# Tuning a nanobody against an archaeal Trm112 protein

The target is a Trm112 family protein from the archaeon Nitrosopumilus sp. The site is a largely hydrophobic loop with an acidic residue near one end, flanked by helices.

Target sequence: MKKKMMEILVCPIDKHFPLEIFESNSKKDLVIEGALYCSECSRFYPILEEIPILLPDELRDKKQDLAFLENNKKILPEKIVNNALPWHL

Starting nanobody (VHH): QVQLQESGGGLEQAGDSLRLSCAASGLTDSFKSLGWFRQAPGKEREFVAYILGSGGRTYYTNSVKGRFTISRDNAKNTVYLQMNSLKPEDTAVYYCARNKYPLAFLLDEGFAYWGQGTQVTVSS

Folding the sequences together gives this model.
């Protein structure tokens, strides 16, 4: 994901703007892996293989999302890893 | 120039299987995100299945979980939708799409490249 995309991305649940970004793996202006966070509803959204997974809850995959949090728990903030919606560690 | 070509649609009976193919061409990064959508007559286009990047992660709408499988062949730049246990409710035009922008807005036409579609008809 190019960081410039943060200028147009909104939370898919409440349309809140702007989202917060946390980078786990990036190159310059390109985020390969990380998370987006909505401060209004407290949801996180993975960035995987340069793609932000901005999906509503019914299209999310709990097992894959929990594995993502486990793999990134040392880098991502506690509000995402331990407290975010739709699920956390 | 982005080109997506769907194939494999047809007329099937309920309980049958069908495999759709989506060939992607004309892109340097065309294969990072691909999915299947469908539109029944008089309905809005709906998400069916999505496969991420190198193919480890997949997403499905609830009505197809356990029946449909999305997969990819990177050597052929092709994504497949294996449709098992077909139901009359699966009748639709099936579209292959790739994300021009982030995935979350694939339902917005400004965020996706679309193929021309392939008809799937399932009779009872």

Numbering is sequential along each chain, not by an antibody scheme. Initially, the binder's CDR2 lies against target Leu48, Glu49, Ile51, Ile53 and Leu55, while CDR3 reaches target Met5, Ile8, Leu9, Pro52, Leu54 and Leu55. All structures and binding effects here come from computer modelling, not experiment. Each step makes substitutions in the parent sequence, the best design up to that point, and is compared with it.

## CDR3 and the target's hydrophobic loop

The first step, L103F/A104V in CDR3, is predicted to stabilize the complex. Phe103 keeps the leucine's contact with target Leu55 and adds Ile53, while Val104 keeps the alanine's contact with target Leu54 and adds Leu9. Larger nonpolar side chains plausibly cover this greasy surface better, although the pose also shifts and neither substitution can be credited alone. This becomes the parent sequence.

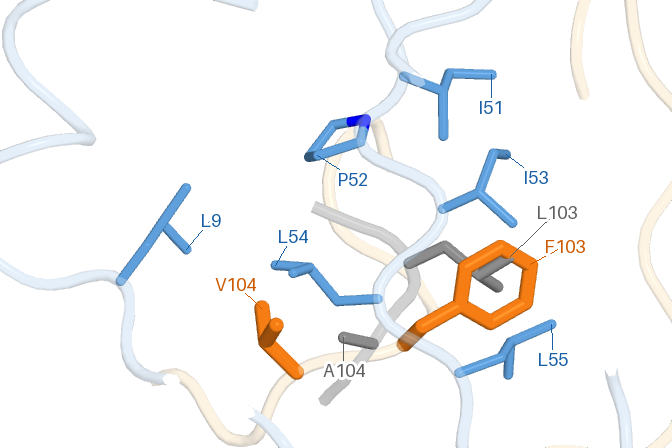
L103F/A104V near target Leu9 and Ile51 through Leu55, with old side chains in gray, new ones in orange and target residues in blue. These views use one predicted model apiece and draw its polar contacts as dashes; only those that persist from model to model count as bonds in the text.

## Around target Glu49 and Met5

Y50Q/G56F, in CDR2, is expected to reduce affinity sharply. Tyr50 rests against target Ile51 and Gly56 grazes target Gln64, but neither replacement makes a lasting contact. The pose moves, and binder Lys65 loses its hydrogen bond to the target Glu58 backbone. Either losing the ring or crowding a glycine position could be responsible. The pair is discarded.

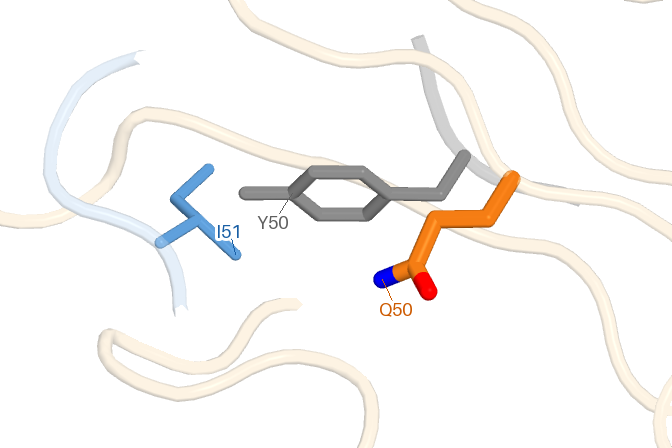
Y50Q beside target Ile51.

In CDR3, Y101W is predicted to destabilize the complex. Tyr101 touches target Met1, Met5 and Pro52 and hydrogen-bonds to the backbone of target Lys2. Tryptophan keeps only Met5, in a shifted pose. The bulkier ring, lacking a hydroxyl, seems a poorer fit, so tyrosine stays.

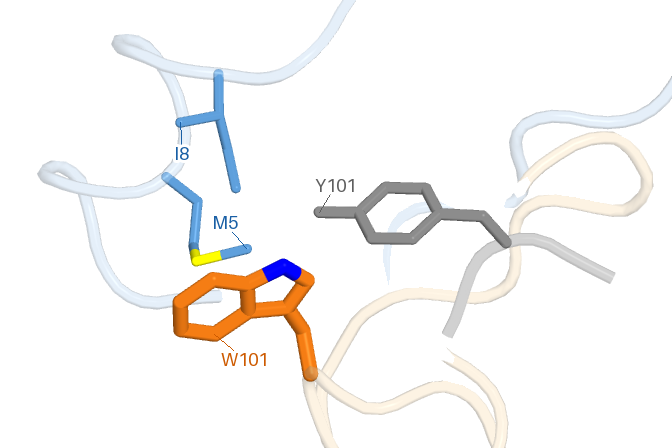
Y101W near target Met5 and Ile8, with the old binder superimposed on the new pose.

Back in CDR2, S54Y is expected to lower affinity. Ser54 hydrogen-bonds to target Glu49 through both backbone and side chain, whereas tyrosine retains only the backbone bond. The pose shifts too, separating binder Tyr50 from target Ile51. The ring apparently offers nothing to offset these losses and is not kept.

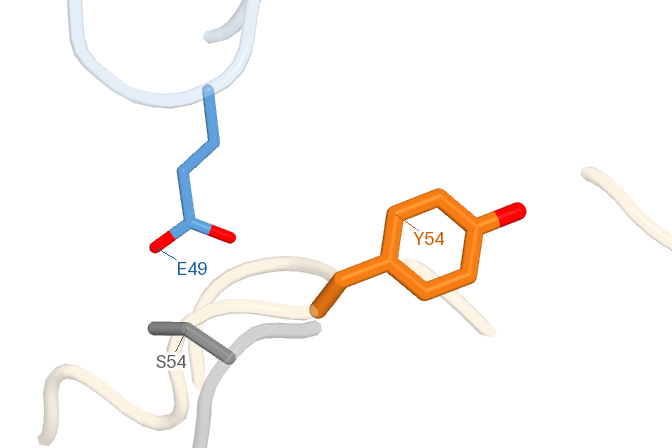
S54Y beside target Glu49.

R57Y, also in CDR2, is predicted to enhance affinity. Arginine and tyrosine both lie against target Leu48 and Gln64, but with tyrosine the neighboring binder Thr58 regains its starting backbone hydrogen bond to Gln64. A flat, rigid ring may sit there better than a flexible, charged chain. Tyr57 joins the parent sequence.

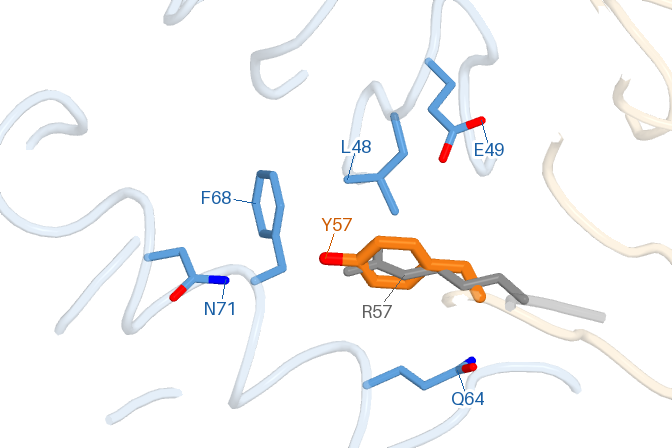
R57Y among target Leu48, Glu49, Gln64, Phe68 and Asn71.

## Both loops along target Leu48 to Leu55

The CDR3 pair P102G/F103L leaves predicted affinity about the same. Gly102 only brushes target Ile51, which proline contacts well, and Leu103 holds target Leu55 but lets go of Ile53. A new salt bridge between binder Lys32 and target Glu50 may compensate. The parent sequence is unchanged.

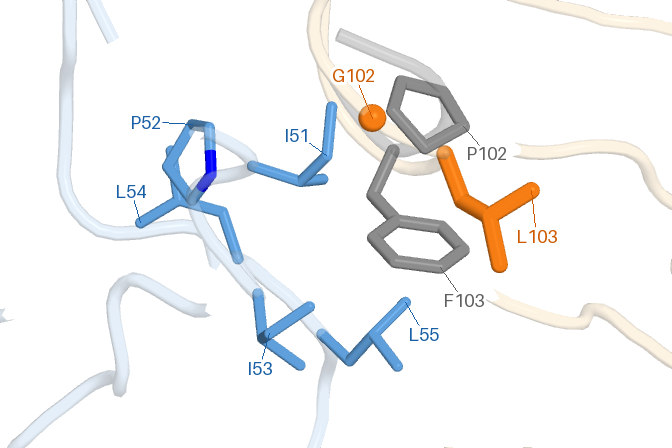
P102G/F103L alongside target Ile51 through Leu55.

With Y57M, the complex is predicted to be less stable. Methionine meets target Leu48 and Gln64 just as tyrosine does, so the contacts do not explain the difference. Since arginine also trails tyrosine, the ring's shape may matter more than hydrophobicity alone. Tyr57 remains.

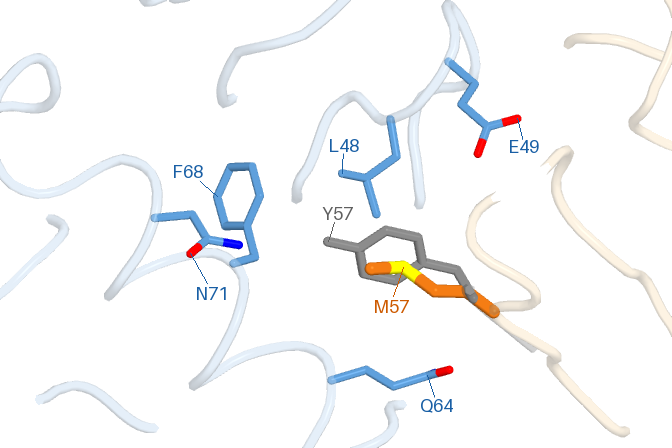
Y57M among target Leu48, Glu49, Gln64, Phe68 and Asn71.

L52N/F103Y, spanning CDR2 and CDR3, is predicted to destabilize the complex severely. In the parent sequence, Leu52 nestles against target Leu48, Glu49 and Ile51, and Phe103 against target Ile53 and Leu55. The variant cannot be placed reliably on the target. Both substitutions bring polar groups to mostly nonpolar surfaces, a likely cost, and neither is retained.

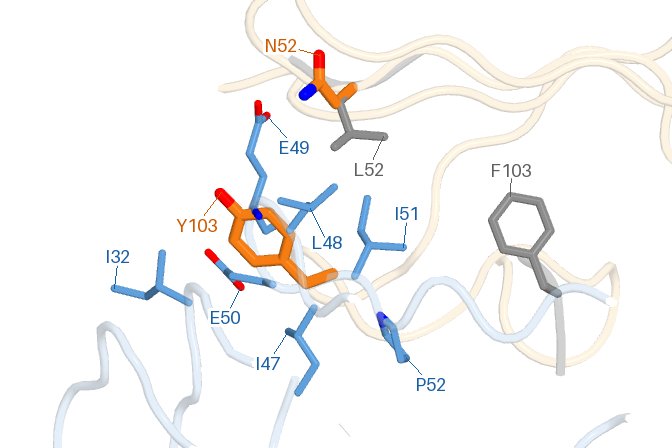
L52N/F103Y near target Ile32 and Ile47 through Pro52, with the variant superimposed on the earlier design's pose.

## The flanks of CDR3

K100N is expected to have little effect on affinity. Lys100 only skims target Ile51 and Pro52, and asparagine has no persistent partner. Other contacts are traded: binder Phe105 and Leu106 gain some, while Phe31, Tyr101 and Val104 lose some. The position looks peripheral, and lysine stays.

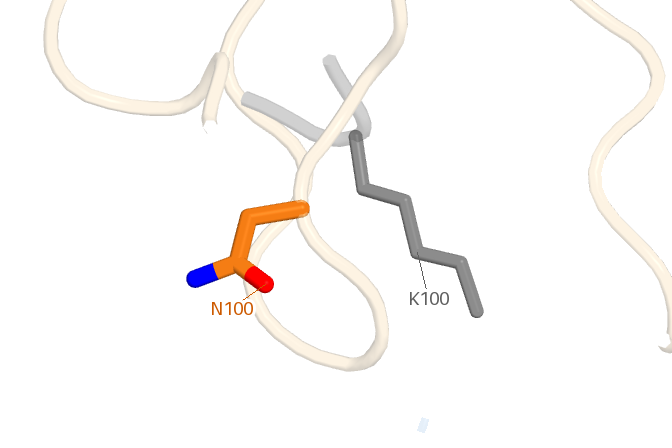
K100N, with the old binder superimposed on the new pose and no target residue close enough to draw.

The next step, F105M/D108A, is predicted to stabilize the complex. Position 105 swaps a faint contact with target Ile8 for faint ones with Leu54 and Leu55, and position 108 has no stable contact before or after. The notable change is at binder Phe103, which now engages target Met5, Leu9 and Pro52, while Tyr101 releases Met5 and Val104 releases Leu9. The benefit may therefore be indirect, through a reseated CDR3. Both substitutions are carried forward.

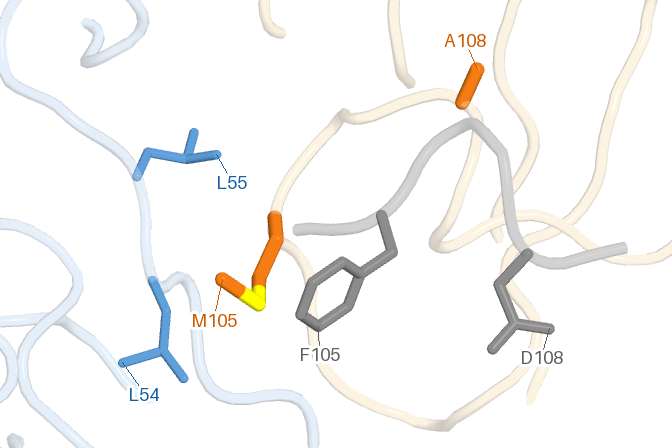
F105M/D108A near target Leu54 and Leu55, with the old binder superimposed on the new pose.

## CDR2 and CDR3 from target Met5 to Gln64

A large loss of affinity is expected from L52N/F103M. Leu52 at this point contacts target Leu48, Glu49 and Ile53, and Phe103 sits among target Met5, Leu9, Pro52 and Leu54. The variant yields no trustworthy pose. Methionine is nonpolar, so suspicion falls on the recurring Asn52, though losing the ring at 103 could contribute. The parent sequence stands.

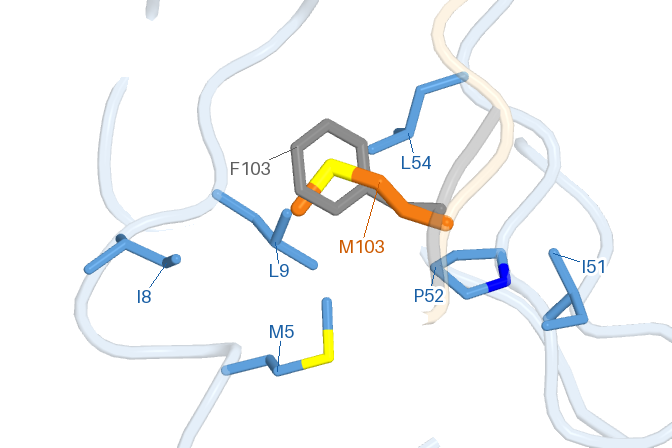
F103M among target Met5, Ile8, Leu9, Ile51, Pro52 and Leu54.

Y57T/M105F is predicted to destabilize the complex greatly. Tyr57 lies across target Leu48 and Glu49, whereas the short threonine hardly reaches Leu48 or Gln64, and binder Tyr59 loses target Asp61. Position 105 stays marginal, with phenylalanine just grazing target Val10 and Leu54. Losing the ring at 57 is the likelier cause, but the reversion at 105 may add to it. Both are dropped.

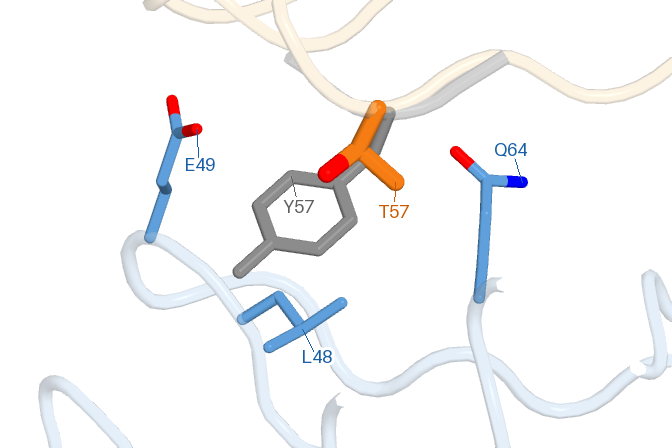
Y57T beside target Leu48, Glu49 and Gln64.

For T58R in CDR2, predicted stability is essentially unchanged. Both residues hydrogen-bond to target Gln64 through their backbone, which probably explains why the side chain matters little. Threonine is retained.

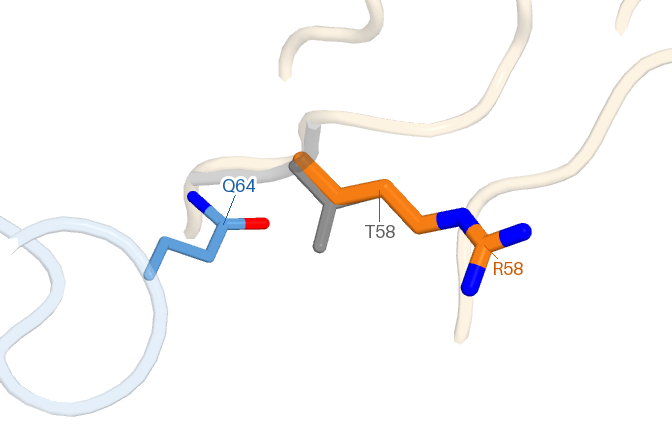
T58R beside target Gln64.

F31I/S54R/N99R, with a substitution in each CDR, is expected to enhance affinity. Ile31 gives up the phenylalanine's contact with target Ile51, and Arg99 reaches that residue where asparagine had no regular partner. Arg54 keeps only the backbone bond to target Glu49, as tyrosine did, so the serine's side-chain bond is evidently dispensable here. Binder Gly55 adds a backbone bond to Glu49 and Tyr57 regains target Gln64, while Leu52 loosens its contacts. Positive charge may suit this acidic neighborhood, although no new salt bridge appears and the individual effects cannot be separated. This is the new parent sequence.

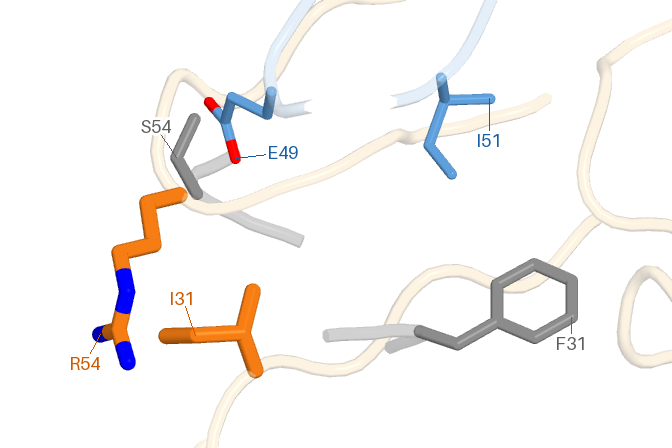
S54R and F31I near target Glu49 and Ile51.

The CDR2 pair L52Q/Y57N is predicted to reduce affinity drastically, and no dependable pose emerges. Leu52 by now only brushes target Ile53, but Tyr57 spans target Leu48, Glu49 and Gln64. Putting polar amides at both positions probably strips CDR2 of nonpolar surface it needs. The variant is set aside.

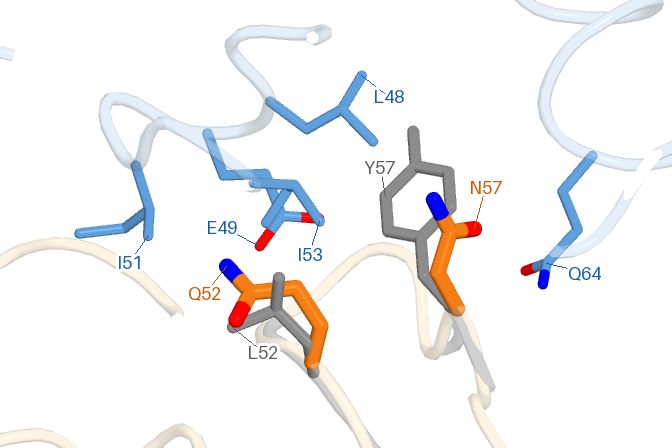
L52Q/Y57N near target Leu48, Glu49, Ile51, Ile53 and Gln64.

In CDR3, P102V/L106W is expected to destabilize the complex substantially. Pro102 contacts target Met5, while valine merely skims target Glu50 and Ile51. Trp106 adds target Ile53 to the leucine's contact with Leu55, yet binder Phe103 loses target Leu54, and Gly55 and Tyr57 both lose target Glu49. Glycine was tolerated at 102 in an earlier context, so added bulk at either position may be the problem more than losing proline. Neither substitution is kept.

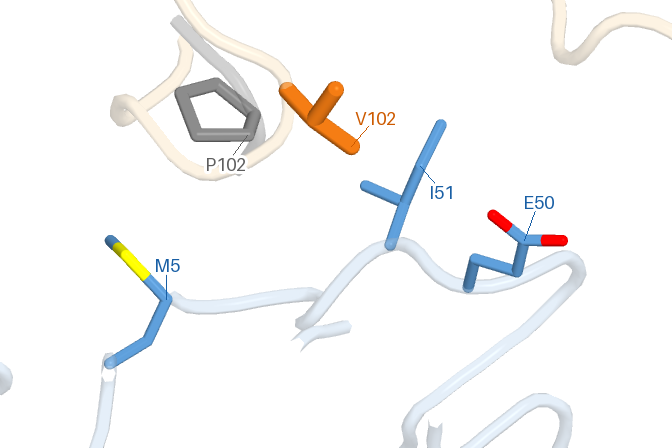
P102V near target Met5, Glu50 and Ile51.

## The whole interface

The best design overall carries F31I/S54R/R57Y/N99R/L103F/A104V/F105M/D108A. It has a confidently modelled interface and is predicted to bind far more strongly than the starting nanobody.

Final sequence: QVQLQESGGGLEQAGDSLRLSCAASGLTDSIKSLGWFRQAPGKEREFVAYILGRGGYTYYTNSVKGRFTISRDNAKNTVYLQMNSLKPEDTAVYYCARRKYPFVMLLAEGFAYWGQGTQVTVSS

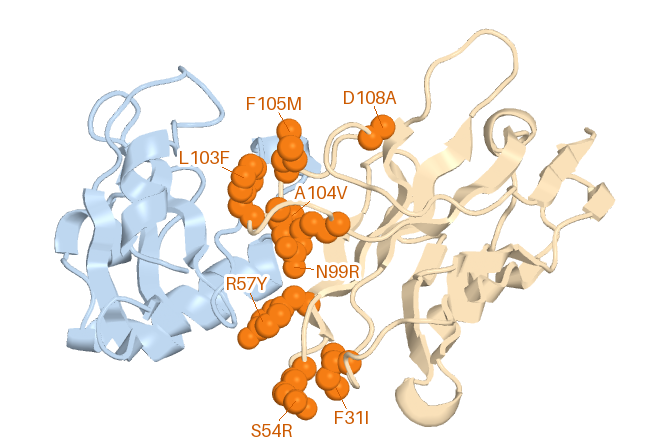
The final complex, with the target in pale blue, the binder in pale orange and side chains that differ from the start as orange spheres.

The predictions favor a nonpolar CDR3. Binder Phe103 sits among target Met5, Leu9, Pro52 and Leu54, while Val104 touches target Ile53 and forms backbone-to-backbone hydrogen bonds with Pro52 and Leu54. Binder Pro102, Leu106 and Arg99 cover target Met5, Leu55 and Ile51, respectively.

In CDR2, the clearest preference is for tyrosine at 57, over target Leu48, Glu49 and Gln64. The backbone at binder positions 54 and 55 holds target Glu49, and that at 58 holds target Gln64. Binder Tyr59 against target Ile53, Leu55 and Asp61, and framework Phe47 against target Leu59, complete the interface, though neither was varied.

Binder positions 58 and 100 appear tolerant. The predictions argue against tyrosine at 54, tryptophan at 101 and the non-aromatic residues tried at 57. They also disfavor polar amides at 52 and the pairs Y50Q/G56F and P102V/L106W, although those substitutions were only examined in combination.